# Side-chain replacements in a nanobody against a phage tail protein

## The starting design

The starting design is a 125-residue nanobody modelled against a phage tail protein from *Clostridium tetani*, possibly a single domain of it. Every structure and outcome described here is computed, not measured.

Target sequence: MVFSNIQGIGEIYKIHGCVTSPDSIVINEGTFQSEPVIKVYGSGDIKLKINDDEVTIKKVDGYVTIDSVLKDCYKDDALKNDDMIGEFPIFKVGENAMSFSENVSKIEVSVNEVWI

Starting nanobody: QVQLVESGGGVVQTGDSLMLSCTVSGHTSSIGQMGWFRQTPRKQREFVAAISVRFPLLIYGNSVKGRFTVSRDNAKNMVYLRMNSLKPEDTAVYFCAVLDSDGDLSTDEEDVDYWGQGTQVTVSS

Predicted structure:
Amino acid sequence: MVFSNIQGIGEIYKIHGCVTSPDSIVINEGTFQSEPVIKVYGSGDIKLKINDDEVTIKKVDGYVTIDSVLKDCYKDDALKNDDMIGEFPIFKVGENAMSFSENVSKIEVSVNEVWI
Amino acid sequence: QVQLVESGGGVVQTGDSLMLSCTVSGHTSSIGQMGWFRQTPRKQREFVAAISVRFPLLIYGNSVKGRFTVSRDNAKNMVYLRMNSLKPEDTAVYFCAVLDSDGDLSTDEEDVDYWGQGTQVTVSS
């Protein structure tokens, strides 16, 4: 799926995958920073670190979605923005170190690559 | 049914950079992971780096983090290893490695389905 960004030049490529290893690096192969959608599987207060930036989601029950495009944190129909500490994640161009707390079993990531 | 051809090895000095390439050909449609291992005499093969074919995900071995970069060109069925800040300890035969699986990335040499012939990298003091 390809979208033009708001600046009128560029293409967005949605690439979805699953990450289970906490030592994995996610690559933004685009030419501009990306705003991912990340579904985190775990319970309790979960932590997700991307490069030097950490986000915490409190009171997670099974899973939660962090949508950096819409700036929504949610599970099913319920918003959880009030339980979120930190900024919505971004992936810089190139390699992005990623880690997550032990109460997270996996994450599903849509790398919304931007090509300008 | 899958062929791997490495290139780019050689003799360099401490602190130099070098780029290895591997061309993957044959029945490549099932390949899910490409990467690199290295071997020194009298030691087990050491995992260096791996990259997923279908998802932009990679893993580095601890001894090379921050110095090496793995990348791929799926259109050309190629995987690359850029080695920066080379040390004498990096001297080894570097092997291209390919796995058929769509699973999460593996760092285990026993999971490798196809190996290249290897290319020698020698880093002088």

Residues are numbered sequentially along each chain, not by an antibody scheme.

The nanobody's CDR2 loop lies along a target strand, with Pro56 and Leu58 making backbone hydrogen bonds to the target's Ile27 and Ile25. Beside them, Phe55 covers target residues Ile15, His16, Gly17, Val109 and Val111, while Leu57 rests on Val19, Ser24 and Val26. From the framework, Tyr60 hydrogen-bonds to the target's Glu95 and Arg72 forms a salt bridge with its Glu29. In CDR3, Asp104 hydrogen-bonds to the target loop at Thr20 and Ser21.

## Round 1: L105D

L105D, in CDR3, leaves the modelled interface about the same. Leu105 has no lasting contact, whereas aspartate lies against the target's Val19 and Thr20 and hydrogen-bonds to Thr20 and the Ser21 backbone. However, the nanobody's Asp104 loses its bond to Thr20, and Tyr60 its bond to Glu95, so gains and losses may cancel. The starting design is kept.

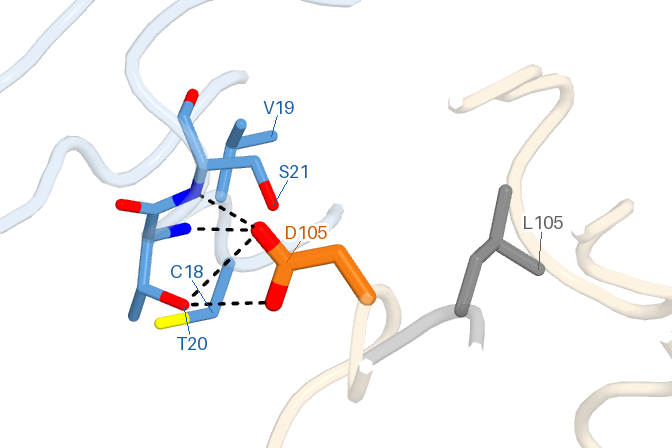
L105D beside target residues Val19, Thr20 and Ser21, with the old side chain gray, the new one orange and the target blue. These views use one predicted model apiece and draw its polar contacts as dashes; the description keeps to bonds found in a majority of the models.

## Round 2: L58F/D104E

With L58F/D104E, the modelled interface deteriorates. Leu58 normally fits against the target's Ile25, Ile27 and Glu95, and Asp104 bonds to the Thr20 loop, but the variant cannot be placed reliably. A rigid phenyl ring may crowd the strand, although either replacement could be responsible.

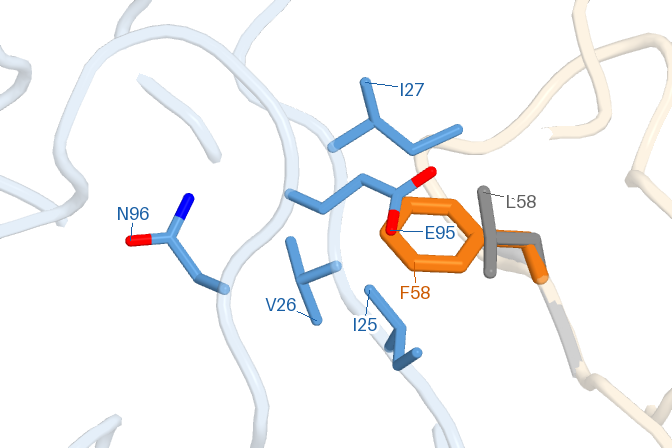
L58F, overlaid on the earlier pose, near the target's Ile25, Ile27 and Glu95.

## Round 3: R54K

R54K makes no appreciable difference to the modelled interface and is not retained. Arg54, in CDR2, only grazes the target's Ile15, and lysine finds no regular partner. Exchanging one positive side chain for another seems to matter little at this margin.

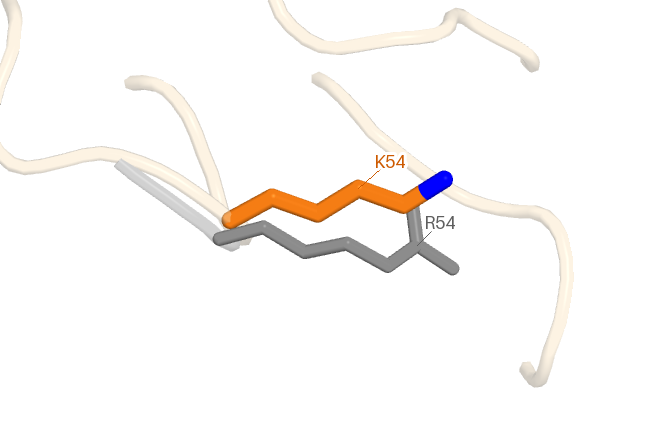
The R54K site, with no target residue close enough to draw.

## Round 4: D104E/L105D

The modelled interface improves with D104E/L105D, which becomes the best design so far. Glu104 gives up the hydrogen bonds of Asp104 and merely brushes the target's Gly17 and Cys18. Asp105, replacing an unengaged leucine, takes over the bonding to Thr20 and Ser21. The framework's Lys65 gains a salt bridge to the target's Asp23, while the Tyr60 hydrogen bond and Arg72 salt bridge disappear.

Since L105D alone is neutral, the benefit appears to need Glu104. Perhaps its longer side chain moves a competing carboxylate aside and leaves the loop to Asp105.

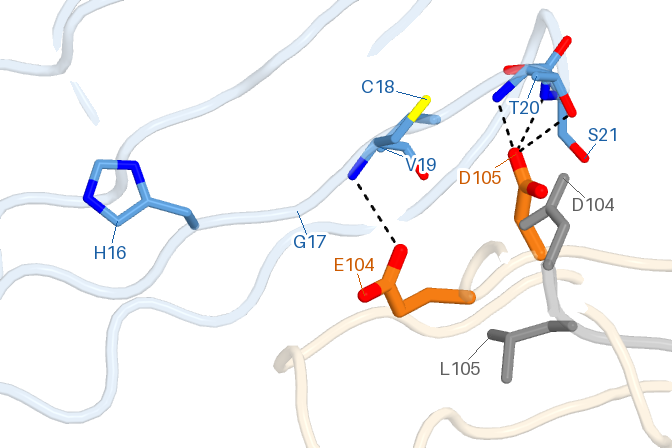
D104E/L105D beside the target stretch from His16 to Ser21.

## Round 5: L57G

L57G causes the modelled interface to deteriorate sharply. Leu57 rests on the target's Val19 and Ser24; with glycine there, no dependable binding arrangement emerges. Removing the side chain probably both uncovers this surface and loosens CDR2 between its two strand-pairing residues.

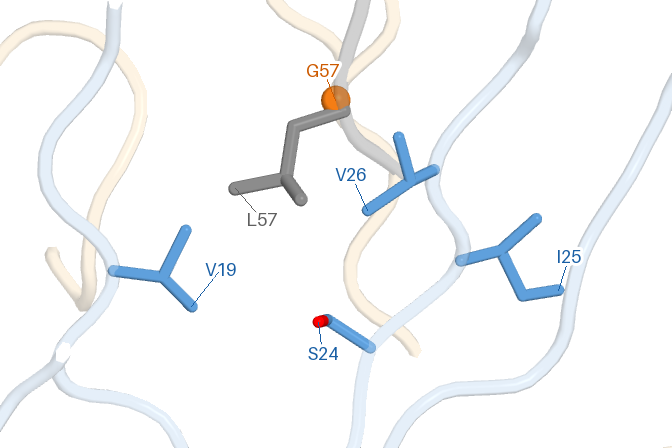
L57G, superimposed on the earlier pose, with the target's Val19, Ser24 and Val26.

## Round 6: P56Q/L58D

A large deterioration of the modelled interface follows P56Q/L58D. The original residues pair with the target strand and cover its Ile25 and Ile27, but the variant has no well-defined placement. Polar groups are plausibly poor partners for these isoleucines, though the two effects cannot be separated.

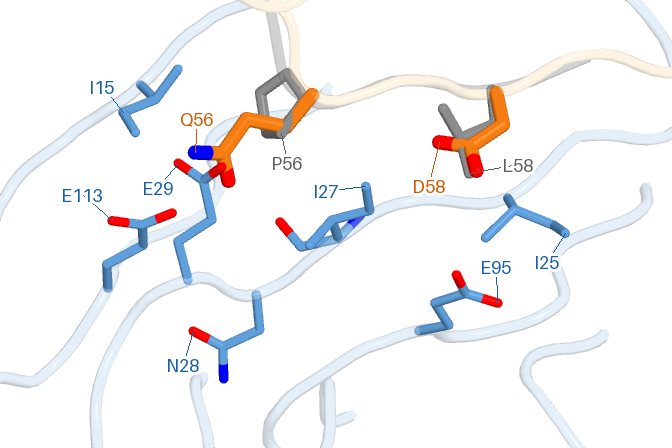
P56Q/L58D, laid over the earlier pose, near the target's Ile15, Ile25 and Ile27.

## Round 7: D105I

Under D105I, the modelled interface deteriorates greatly. Asp105 hydrogen-bonds to the target's Thr20 and Ser21, whereas isoleucine maintains no contact, and the return of Tyr60's bond to Glu95 does not compensate. The loop apparently calls for a hydrogen-bond acceptor, which a hydrocarbon side chain cannot supply.

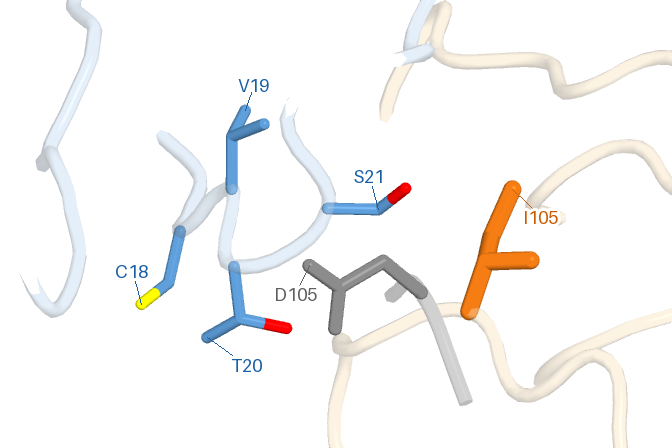
D105I next to the target's Val19, Thr20 and Ser21.

## Round 8: E109P

E109P improves the modelled interface and is carried forward with D104E/L105D as the best design so far. Neither glutamate nor proline at this CDR3 position is in regular contact with the target, although the nanobody's Phe55 now also reaches the target's Val19 and Val26. Proline may restrain CDR3 in a useful shape, but the contacts do not establish the cause.

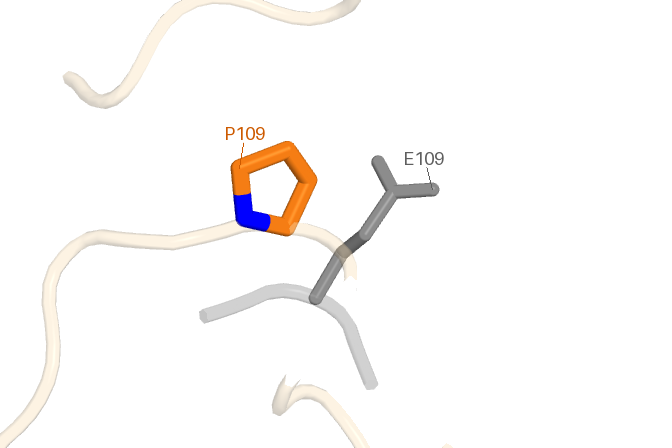
The E109P site, with no target residue near enough to show.

## Round 9: F55H

The modelled interface deteriorates markedly with F55H. Phe55 spans the largely nonpolar patch formed by the target's Ile15, His16, Gly17, Val19, Val26, Val109 and Val111, but the histidine variant settles into no reliable position. Histidine keeps a flat ring, yet is probably too small and polar for this surface.

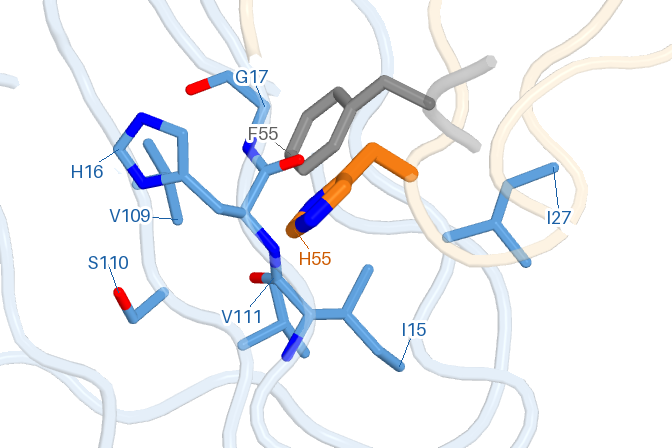
F55H among the target's Ile15, His16, Gly17, Val109 and Val111.

## Round 10: L58E/D105G

With L58E/D105G, the modelled interface deteriorates severely, and the nanobody adopts a different pose. Glu58 keeps none of leucine's contacts with the target's Ile25 and Ile27, and Gly105 none of aspartate's bonds to Thr20 and Ser21. Two attachment points change together, so the loss cannot be apportioned.

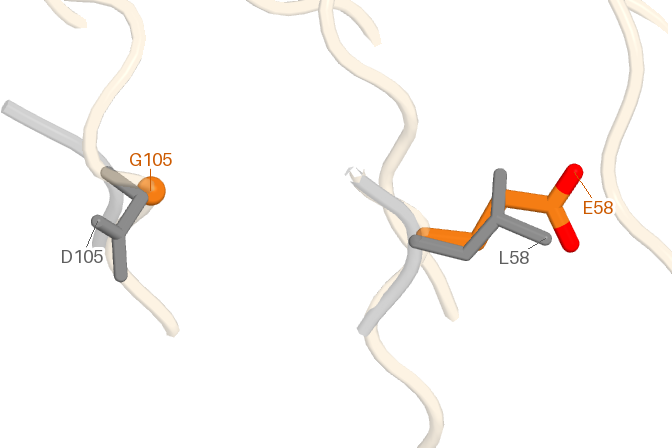
L58E/D105G, with the old binder laid onto the new pose and no target residue close enough to draw.

## Round 11: F55L

F55L also brings a steep deterioration of the modelled interface. Of the broad target patch under phenylalanine, leucine reaches only Gly17 and Val111. Hydrophobicity alone is therefore unlikely to suffice: a wide, flat ring seems necessary to span the site, particularly over Gly17, which has no side chain to fill the space.

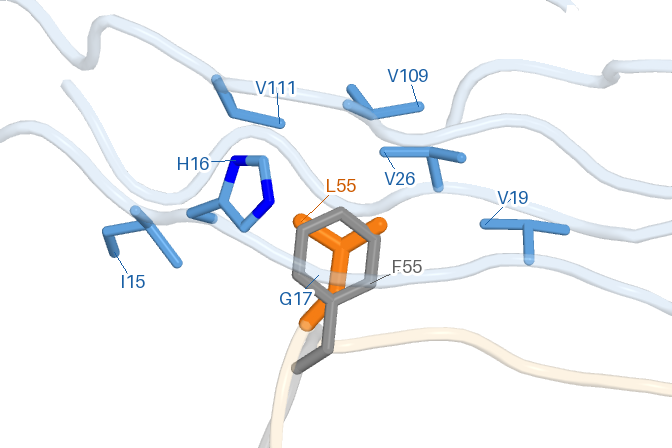
F55L with the target's Ile15, Gly17, Val19, Val26 and Val111.

## Round 12: F55M/L58R

The pair F55M/L58R makes the modelled interface deteriorate substantially. The contacts of Phe55 with its patch, and of Leu58 with the target's Ile25 and Ile27, give way to an uncertain placement. Methionine lacks a ring and arginine brings charge to nonpolar surface; either could account for the result.

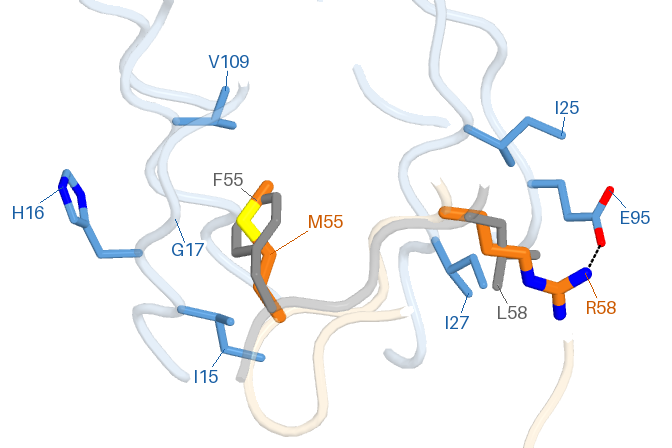
F55M/L58R near the target's Ile15, Gly17, Ile25 and Ile27.

## Round 13: P56G

After P56G, the modelled interface deteriorates heavily. Pro56 touches the target's Ile15 and Ile27 and makes a backbone hydrogen bond to the latter, but the glycine variant cannot be positioned with confidence. Glycine could in principle make the same bond, which suggests that proline contributes through its rigidity, its nonpolar ring or both.

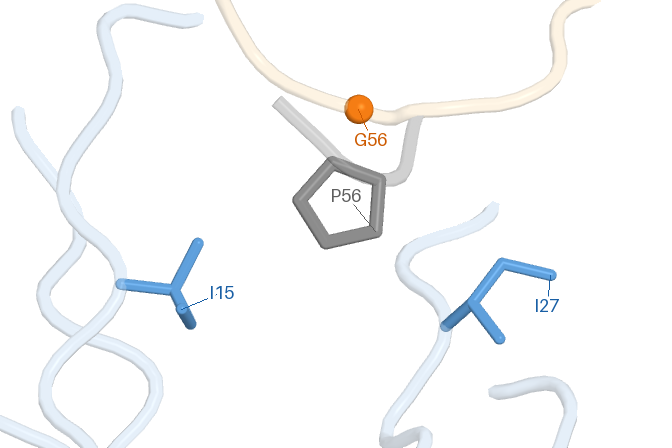
P56G, overlaid on the earlier pose, beside the target's Ile15 and Ile27.

## Round 14: L58W/D105H

L58W/D105H produces a major deterioration of the modelled interface. No trustworthy arrangement replaces the one in which Leu58 meets the target's Ile25 and Ile27 and Asp105 holds the Thr20 loop. Tryptophan may be too bulky, and histidine lacks the carboxylate, but neither is tested separately.

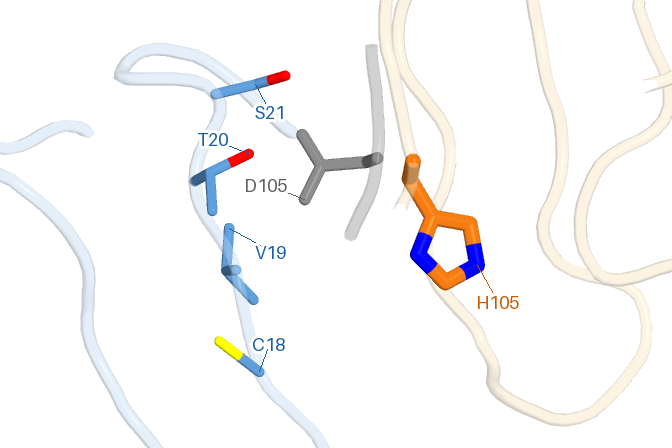
D105H, superimposed on the earlier pose, beside the target's Val19, Thr20 and Ser21.

## Round 15: P56M/L58Y

The modelled interface deteriorates considerably with P56M/L58Y. Both residues that pair with the target's Ile25 and Ile27 become larger, and the nanobody's position is left unresolved. Lost rigidity at position 56 or crowding at position 58 could explain this, even though both side chains retain much nonpolar surface.

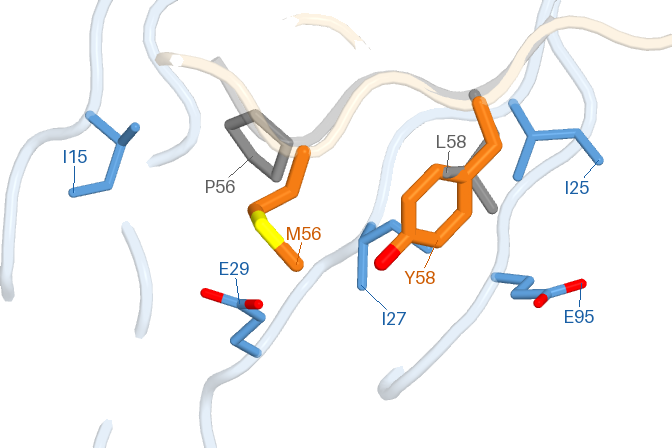
P56M/L58Y, laid over the earlier pose, near the target's Ile15, Ile25 and Ile27.

## Round 16: F55D

With F55D comes a pronounced deterioration of the modelled interface. Phenylalanine's broad contact is lost, and no convincing pose is found. A short, charged side chain would cover little of the target's valine-rich patch and be costly to bury, consistent with the other replacements here.

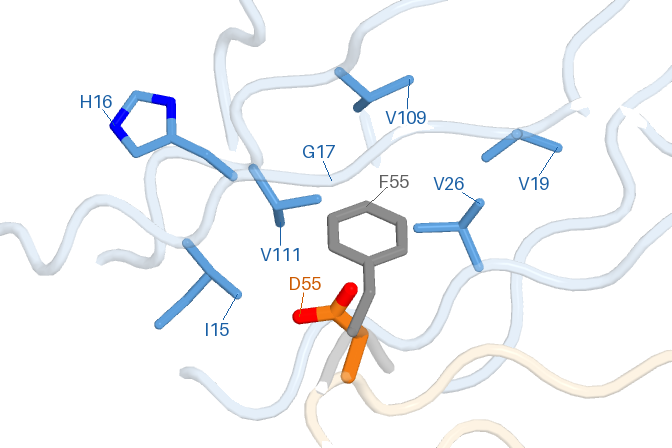
F55D, overlaid on the earlier pose, with the target's Ile15, Gly17, Val19 and Val111.

## Round 17: L58M

L58M makes the modelled interface deteriorate, though less drastically. Methionine preserves the backbone bond to the target's Ile25 and the contacts with Ile25 and Ile27, and additionally reaches Glu95, while the nanobody's Pro56 loses touch with Ile15. These small shifts do not clearly explain the result; compact, branched leucine may simply fit better than a flexible chain.

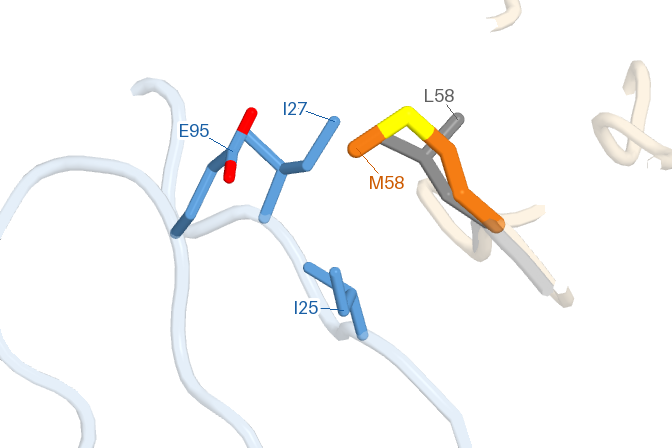
L58M against the target's Ile25, Ile27 and Glu95.

## The resulting design

The best design overall, from round 8, carries D104E/L105D/E109P. Its modelled interface is much improved over the start, although the prediction is only moderately confident.

Final nanobody: QVQLVESGGGVVQTGDSLMLSCTVSGHTSSIGQMGWFRQTPRKQREFVAAISVRFPLLIYGNSVKGRFTVSRDNAKNMVYLRMNSLKPEDTAVYFCAVLDSDGEDSTDPEDVDYWGQGTQVTVSS

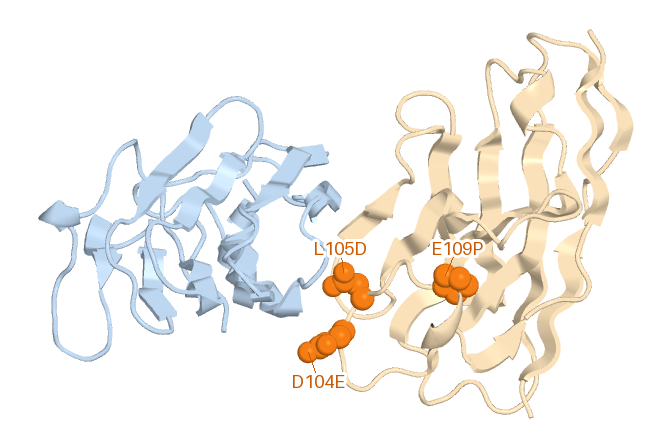
The final complex, with the target pale blue, the nanobody pale orange and the changed side chains as orange spheres.

## What the target wants from a binder

The predictions favor a nonpolar CDR2 segment paired, backbone to backbone, with the target's Ile25 and Ile27. Nanobody position 55 needs a broad hydrophobic ring, as in phenylalanine, over the patch around the target's Gly17 and Val111. Position 56 favors rigid proline, position 57 a side chain such as leucine to cover Val19 and Ser24, and position 58 leucine, which even methionine does not match.

At the target's Thr20 and Ser21, the predictions favor hydrogen bonds from aspartate at nanobody position 105, accompanied by glutamate at 104. Proline at 109 helps, apparently indirectly.

The changes to avoid are smaller or polar residues at 55, glycine at 56 or 57, and loss of the carboxylate at 105. Charged or aromatic residues at 58 also look unfavorable, although they are tested only alongside other replacements.